Student: Which surface of the target does the binder cover? The target is a Fic family protein from Bacteroidota, perhaps one domain of it, and the binder is an 81-residue minibinder.
Target sequence: MVQQELAEPTLYSRVLKIVDEKARSRKEISTALNQLSISGQLNVTINSLLDHGLIEWTIPDVPHSPKQQYRITRKGQGFLDLLK
Starting binder: SLKSAKKKFKSASSENKFKIAIEIIEEVLSELKSGKVSEEYRKDARELMRYVFEYLLEKIGKNKDLSDTLDLMYEIAKLLN

This is the structural model for those sequences.
Amino acid sequence: MVQQELAEPTLYSRVLKIVDEKARSRKEISTALNQLSISGQLNVTINSLLDHGLIEWTIPDVPHSPKQQYRITRKGQGFLDLLK
Amino acid sequence: SLKSAKKKFKSASSENKFKIAIEIIEEVLSELKSGKVSEEYRKDARELMRYVFEYLLEKIGKNKDLSDTLDLMYEIAKLLN
Repeated sequence: MVQQELAEPTLYSRVLKIVDEKARSRKEISTALNQLSISGQLNVTINSLLDHGLIEWTIPDVPHSPKQQYRITRKGQGFLDLLK
Repeated sequence: SLKSAKKKFKSASSENKFKIAIEIIEEVLSELKSGKVSEEYRKDARELMRYVFEYLLEKIGKNKDLSDTLDLMYEIAKLLN
């Protein structure tokens, strides 16, 4: 029980780790999480990370680009380093 | 102490947990900005901030007003890294 009082990784921190390696599409993030399809929870997570500046679009001028990817920002990397 | 604050935060009710998180963030930032904290304090702060950050991340999907709080967390992360 005591060992399980350590912070458990949320989907948010898992996504940050995934995009820290390199920019990823939404589908690539889903695959890295071992999801069969892009979940609603993943969509909420990505959008929340975007809204708070922890990740960003690689193609900011075309939000719905089929080539859109997400990369970690300097702010997001700072938080990820705290979690390591 | 930060170990006491961690226990208080982890055991806090959902009603009080956000207020306690804010108090912790403000206190830790103030202490780190003083420039004279022990390595033990820094270690305890890193551990505590992991819990607070994960908690706040779970809340950002439901509360659009967390940007200022996350900025304070980022300042703490910079001072601890």

Tutor: It covers a mostly greasy patch. The target's Y12, F79, L82 and L83 form its hydrophobic part, with H52 at one side. The target's loop from E5 to T10 borders it and offers exposed backbone, while E5 and K75 add opposite charges. Binder helix 3 supplies most of the contacts, helix 4 lies alongside, and K10 on helix 1 pairs with the target's E5. None of this is measured: the structures are modelled, and every verdict on binding is computed from how a structure prediction model rated the interface.

Student: Start with helix 4. What does the mutation Y74W do?

Tutor: It leaves predicted binding about the same, so the starting design remains the running best. Y74 lies against the target's K75 and F79; W74 keeps both and adds R74 and G78. Meanwhile, binder residues R46 and R50 lose hydrogen bonds to the target's backbone at D81, L82 and K84. Those losses may offset the wider aromatic contact.

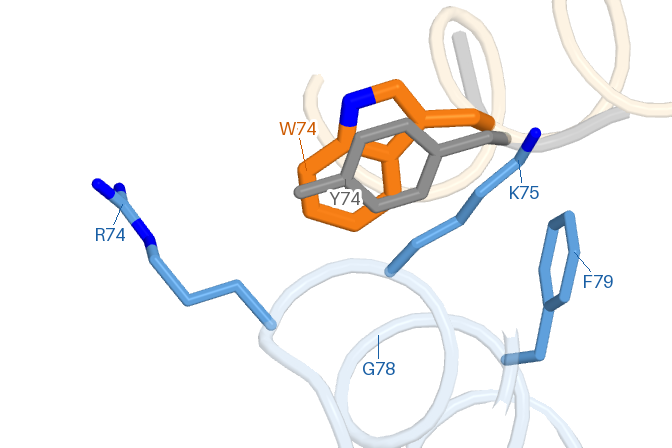
Close-up of Y74W, with the old side chain in gray, the new one in orange, and the target's R74, K75, G78 and F79 in blue. Dashes in these pictures mark polar contacts in a single prediction; the discussion ignores those that don't recur across predictions.

Student: And L57E, in the middle of helix 3?

Tutor: This variant is predicted to bind worse, and the starting design stays in place. L57 rests on the target's Y12, whereas E57 has no reliably modelled position. A charged side chain is probably a poor replacement for a greasy one beside that aromatic ring.

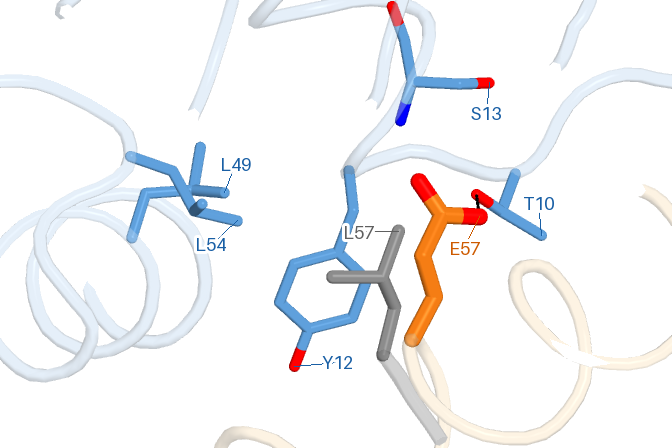
Close-up of L57E, with the target's T10, Y12, S13, L49 and L54.

Student: Next is F53T, also on helix 3. It swaps a large aromatic for a small, partly polar residue.

Tutor: The modelled interface improves by a wide margin, and F53T becomes the running best. F53 touches the target's F79 and L83; T53 touches L82 and L83 instead. Nearby, the binder's L57 now reaches F79, and R50 gains contact with K84, though R46 and R50 each lose a backbone hydrogen bond. A plausible reading is that the smaller side chain lets its neighbors settle closer.

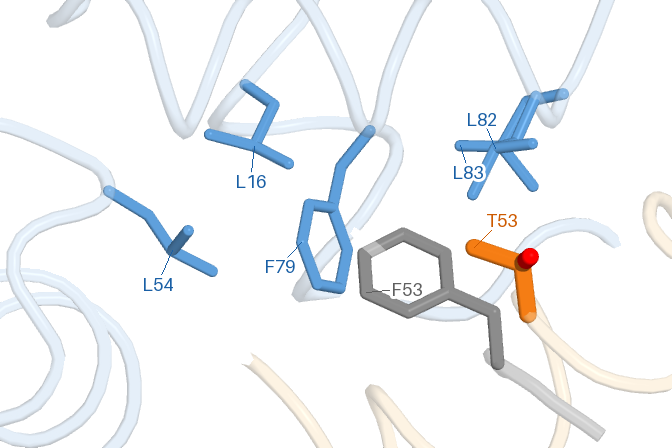
Close-up of F53T, with the target's L16, L54, F79, L82 and L83.

Student: On that background, what happens with Y51H on helix 3 and A77I on helix 4 together?

Tutor: The pair makes a poorer predicted binder, so F53T stays the running best. Y51 hydrogen-bonds to the target's E5 and lies against E5 and L6; H51 holds no steady contact. I77 keeps A77's contacts with G78 and L82 and adds F79. The lost tyrosine contacts may matter, but this variant can't separate the two mutations.

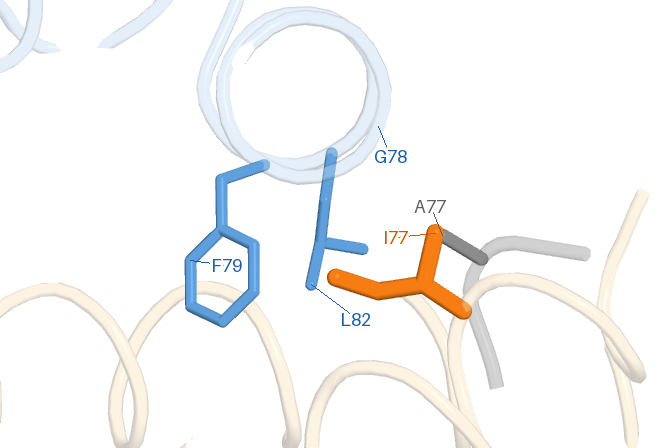
Close-up of A77I, with the target's G78, F79 and L82.

Student: Then take position 77 alone, with A77V.

Tutor: Predicted binding gets much worse, and F53T is retained. V77, like I77, adds the target's F79 to G78 and L82, so more contact doesn't mean a better interface here. The extra bulk probably crowds a tight spot: T53 loses L82, and R50 loses K84.

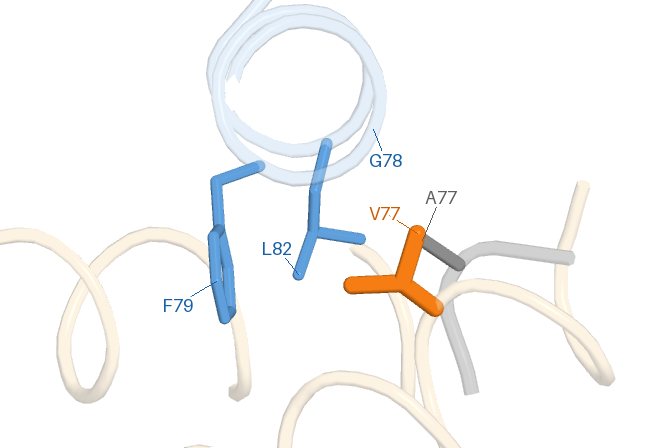
Close-up of A77V, with the target's G78, F79 and L82.

Student: What about M49L with L57N, both on helix 3?

Tutor: That double variant is a far poorer predicted binder; the running best is unchanged. L49 keeps M49's contact with the target's L82. N57 still touches F79 and gains hydrogen bonds to T10 and S13, but the binder's E54 loses its hydrogen bond to T10's backbone. A polar side chain may suit this greasy spot badly, though M49L could share the blame.

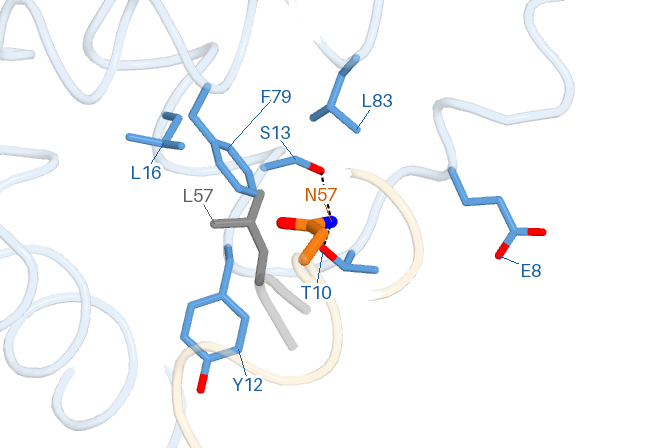
Close-up of L57N, with the target's E8, T10, Y12, S13, L16, F79 and L83.

Student: Suppose position 57 stays greasy: L57I, combined with Y74A on helix 4?

Tutor: The modelled interface deteriorates badly, and F53T holds its place. I57 actually touches more of the target, adding T10, Y12 and S13 to F79. A74 keeps only K75, giving up R74 and G78. Losing the large aromatic is a likely cost, but the share due to each mutation is unknown.

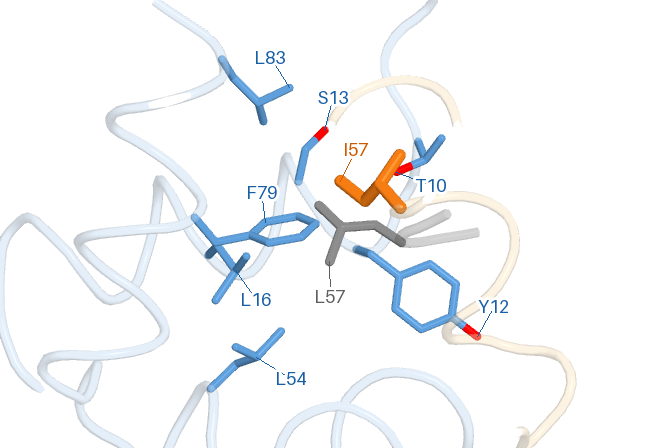
Close-up of L57I, with the target's T10, Y12, S13, L16, L54, F79 and L83.

Student: Now the charges: K10Y on helix 1 with E58K on helix 3.

Tutor: Together they are predicted to bind worse, so neither is carried forward. K10 forms a salt bridge with the target's E5; Y10 lies against L6 instead. K58 keeps E58's contact with T10 despite its reversed charge. Losing the attraction to E5 is one likely reason, but the effects aren't separated.

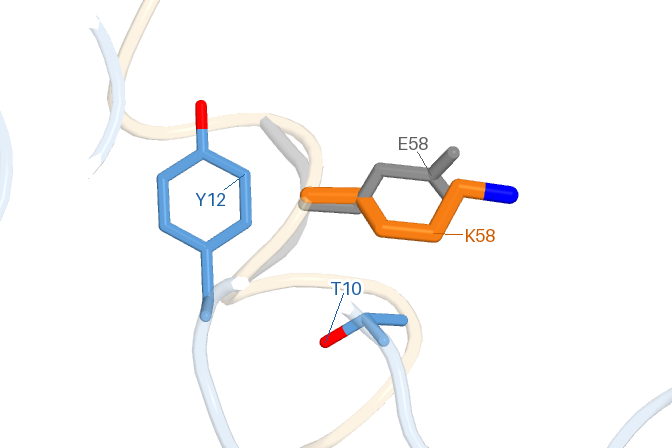
Close-up of E58K, with the target's T10 and Y12.

Student: And a subtler pair, E54D on helix 3 and Y74F on helix 4?

Tutor: It is a much poorer predicted binder, and the running best remains F53T. E54 touches the target's P9, T10 and L83 and hydrogen-bonds to S13 and T10's backbone. D54 keeps only L83, probably because its side chain is shorter. F74 retains all of Y74's contacts, which points toward position 54 without proving it.

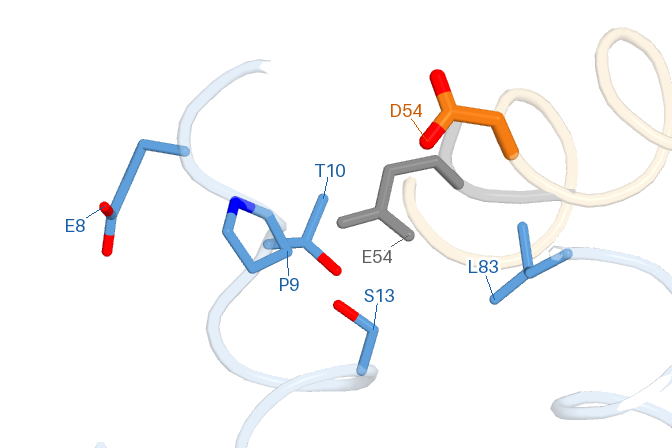
Close-up of E54D, with the target's E8, P9, T10, S13 and L83.

Student: Does Y51H behave differently when paired with L70V on helix 4?

Tutor: This time there is essentially no change in predicted binding, and F53T is kept. V70 still touches the target's H52 and F79, as L70 does. H51 trades E5 and L6 for A7. The smaller greasy side chain seems to be tolerated at 70, although one mutation could be masking the other.

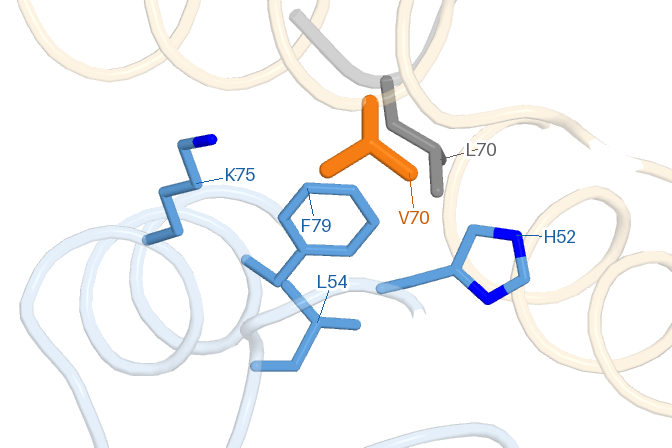
Close-up of L70V, with the target's H52, L54, K75 and F79.

Student: How about I60L on helix 3 with A77I on helix 4?

Tutor: The pair is predicted to bind worse and is set aside. L60 keeps the target's Y12 but swaps S48 for H52, and I77 again adds F79. The bulkier residue at 77 is a reasonable suspect, given A77V; I60L remains unjudged.

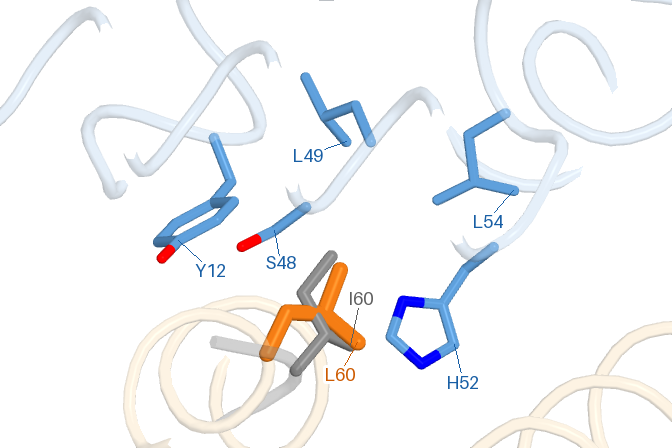
Close-up of I60L, made alongside A77I, with the target's Y12, S48, L49, H52 and L54.

Student: What does I76V do, next door on helix 4?

Tutor: Its modelled interface deteriorates, leaving F53T as the running best. Both I76 and V76 only graze the target's L82, and no other contact shifts. The contacts don't explain this result.

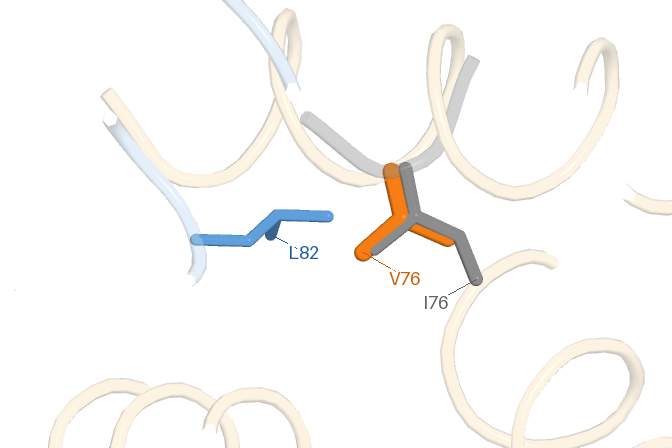
Close-up of I76V, with the target's L82.

Student: Can we see A77I by itself?

Tutor: Alone, it is a far poorer predicted binder, and F53T stays. I77 gains the target's F79 while T53 loses L82 and R50 loses K84, much as with A77V. Crowding by the larger side chain fits both. Why the pairs with Y51H or I60L fare less badly isn't clear from the contacts.

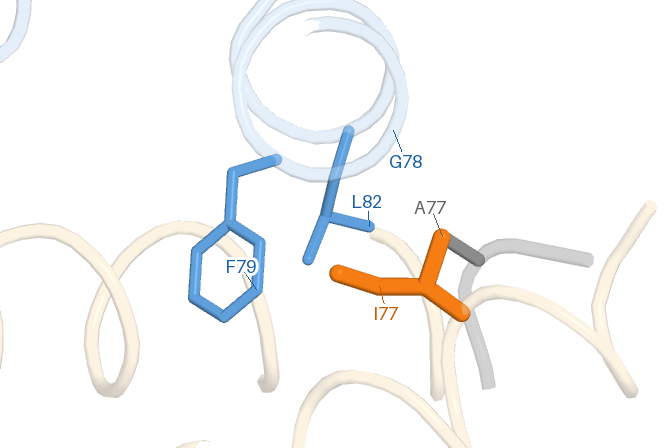
Close-up of A77I as a single mutation, with the target's G78, F79 and L82.

Student: Next, Y51V on helix 3 with M73F on helix 4.

Tutor: Predicted binding drops sharply, so the running best stands. V51 has no steady contact, losing Y51's hydrogen bond to the target's E5 and its packing against E5 and L6. F73 keeps M73's contacts with F79 and L82. Valine can't replace tyrosine's hydroxyl or its reach, a likely part of the problem, but M73F isn't tested alone.

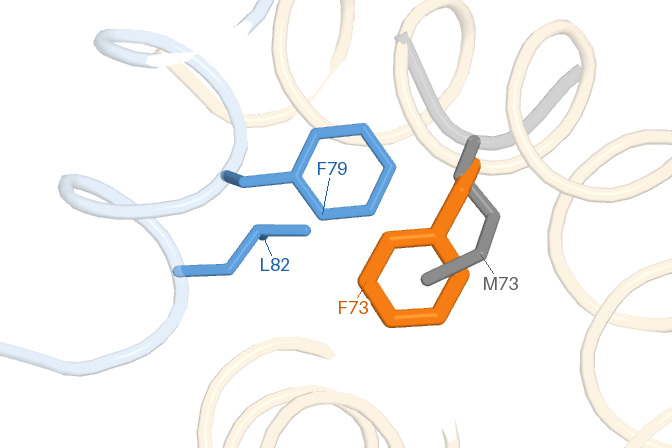
Close-up of M73F, with the target's F79 and L82.

Student: Both I60L and L70V have appeared in other pairs. What if they are combined?

Tutor: The combination is a better predicted binder, and F53T with I60L and L70V becomes the running best. L60 leaves the target's Y12 and S48 for H52, while V70 keeps H52 and F79. Around them, L57 gains S13, T53 gains F79, and G61's backbone hydrogen-bonds to Y12. Reshaping two greasy side chains may improve the fit near H52; the credit belongs to the pair.

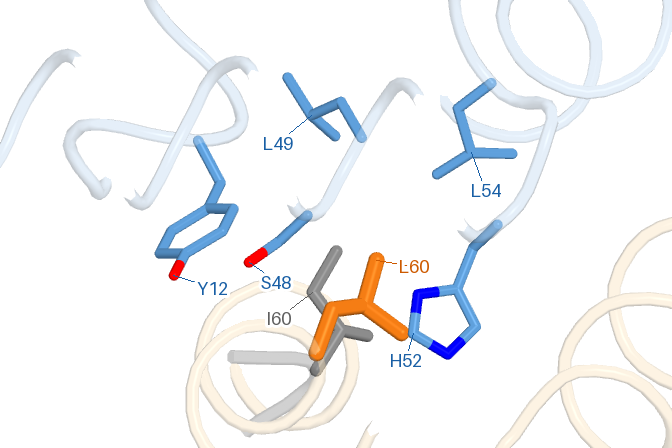
Close-up of I60L, made alongside L70V, with the target's Y12, S48, L49, H52 and L54.

Student: On this new background, what about E47T on helix 3?

Tutor: Predicted binding is practically unchanged, and the running best is kept. Neither E47 nor T47 holds a steady contact with the target, which fits a neutral result. Y51 does lose a hydrogen bond to E5's backbone, apparently at little cost.

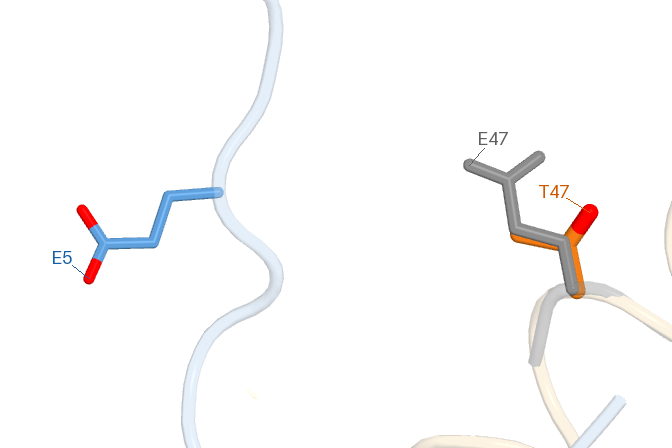
Close-up of E47T, with the target's E5.

Student: And E47R together with L57F?

Tutor: This pair is predicted to bind worse and isn't carried forward. R47 makes no steady contact. F57 keeps the target's Y12, S13, L16 and F79 and adds T10 and L83, yet hydrogen bonds from Y51 to L6's backbone and from L66's backbone to H52 disappear. The larger ring may disturb its surroundings, but E47R could contribute.

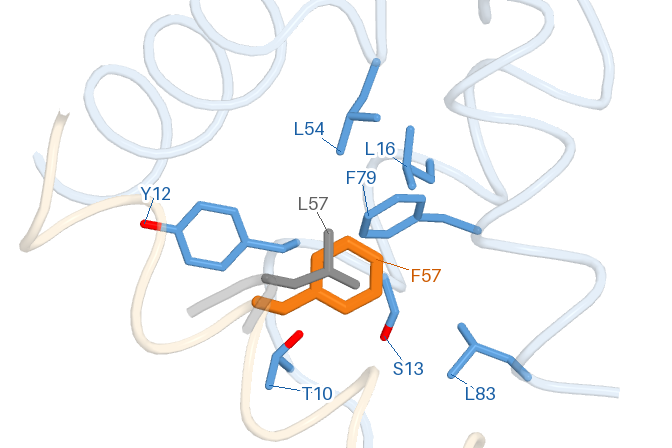
Close-up of L57F, with the target's T10, Y12, S13, L16, L54, F79 and L83.

Student: So which design ends up on top?

Tutor: The one carrying F53T, I60L and L70V, a far better predicted binder than the starting design.
Final binder: SLKSAKKKFKSASSENKFKIAIEIIEEVLSELKSGKVSEEYRKDARELMRYVTEYLLEKLGKNKDLSDTVDLMYEIAKLLN

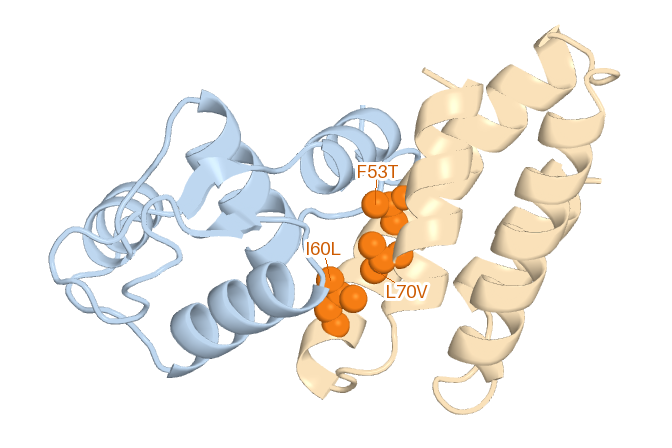
The whole final complex, with the target in pale blue, the binder in pale orange, and the side chains that differ from the start as orange spheres.

Student: What, then, does this target want from a binder?

Tutor: The predictions favor a greasy core on helix 3 with polar contacts around it. Position 57 wants leucine, against the target's Y12, L16 and F79: E alone is worse, and N, I and F all appear in poorer pairs, even where they add contacts. Position 53 favors a small threonine over phenylalanine, and positions 60 and 70 favor L and V as a pair near H52.

On helix 4, keep 77 small. Alanine fits against G78 and L82, while V and I each cost a lot on their own. An aromatic at 74 looks useful beside R74 and K75: W is neutral in the starting design, but A and F are tested only in pairs that do much worse.

At the polar edge, E54 reaches T10 and S13, and its shorter cousin D comes out badly in a pair. Y51 serves the loop at E5 and L6; V there falls in a much poorer pair, while H gives mixed results. A positive charge facing E5 also seems worthwhile: K10 provides it at the start and K6 in the final model, though K10Y is tested only alongside E58K.

Above all, avoid judging a mutation by contact count. At 57 and 77, larger or more widely touching side chains still make poorer predicted binders.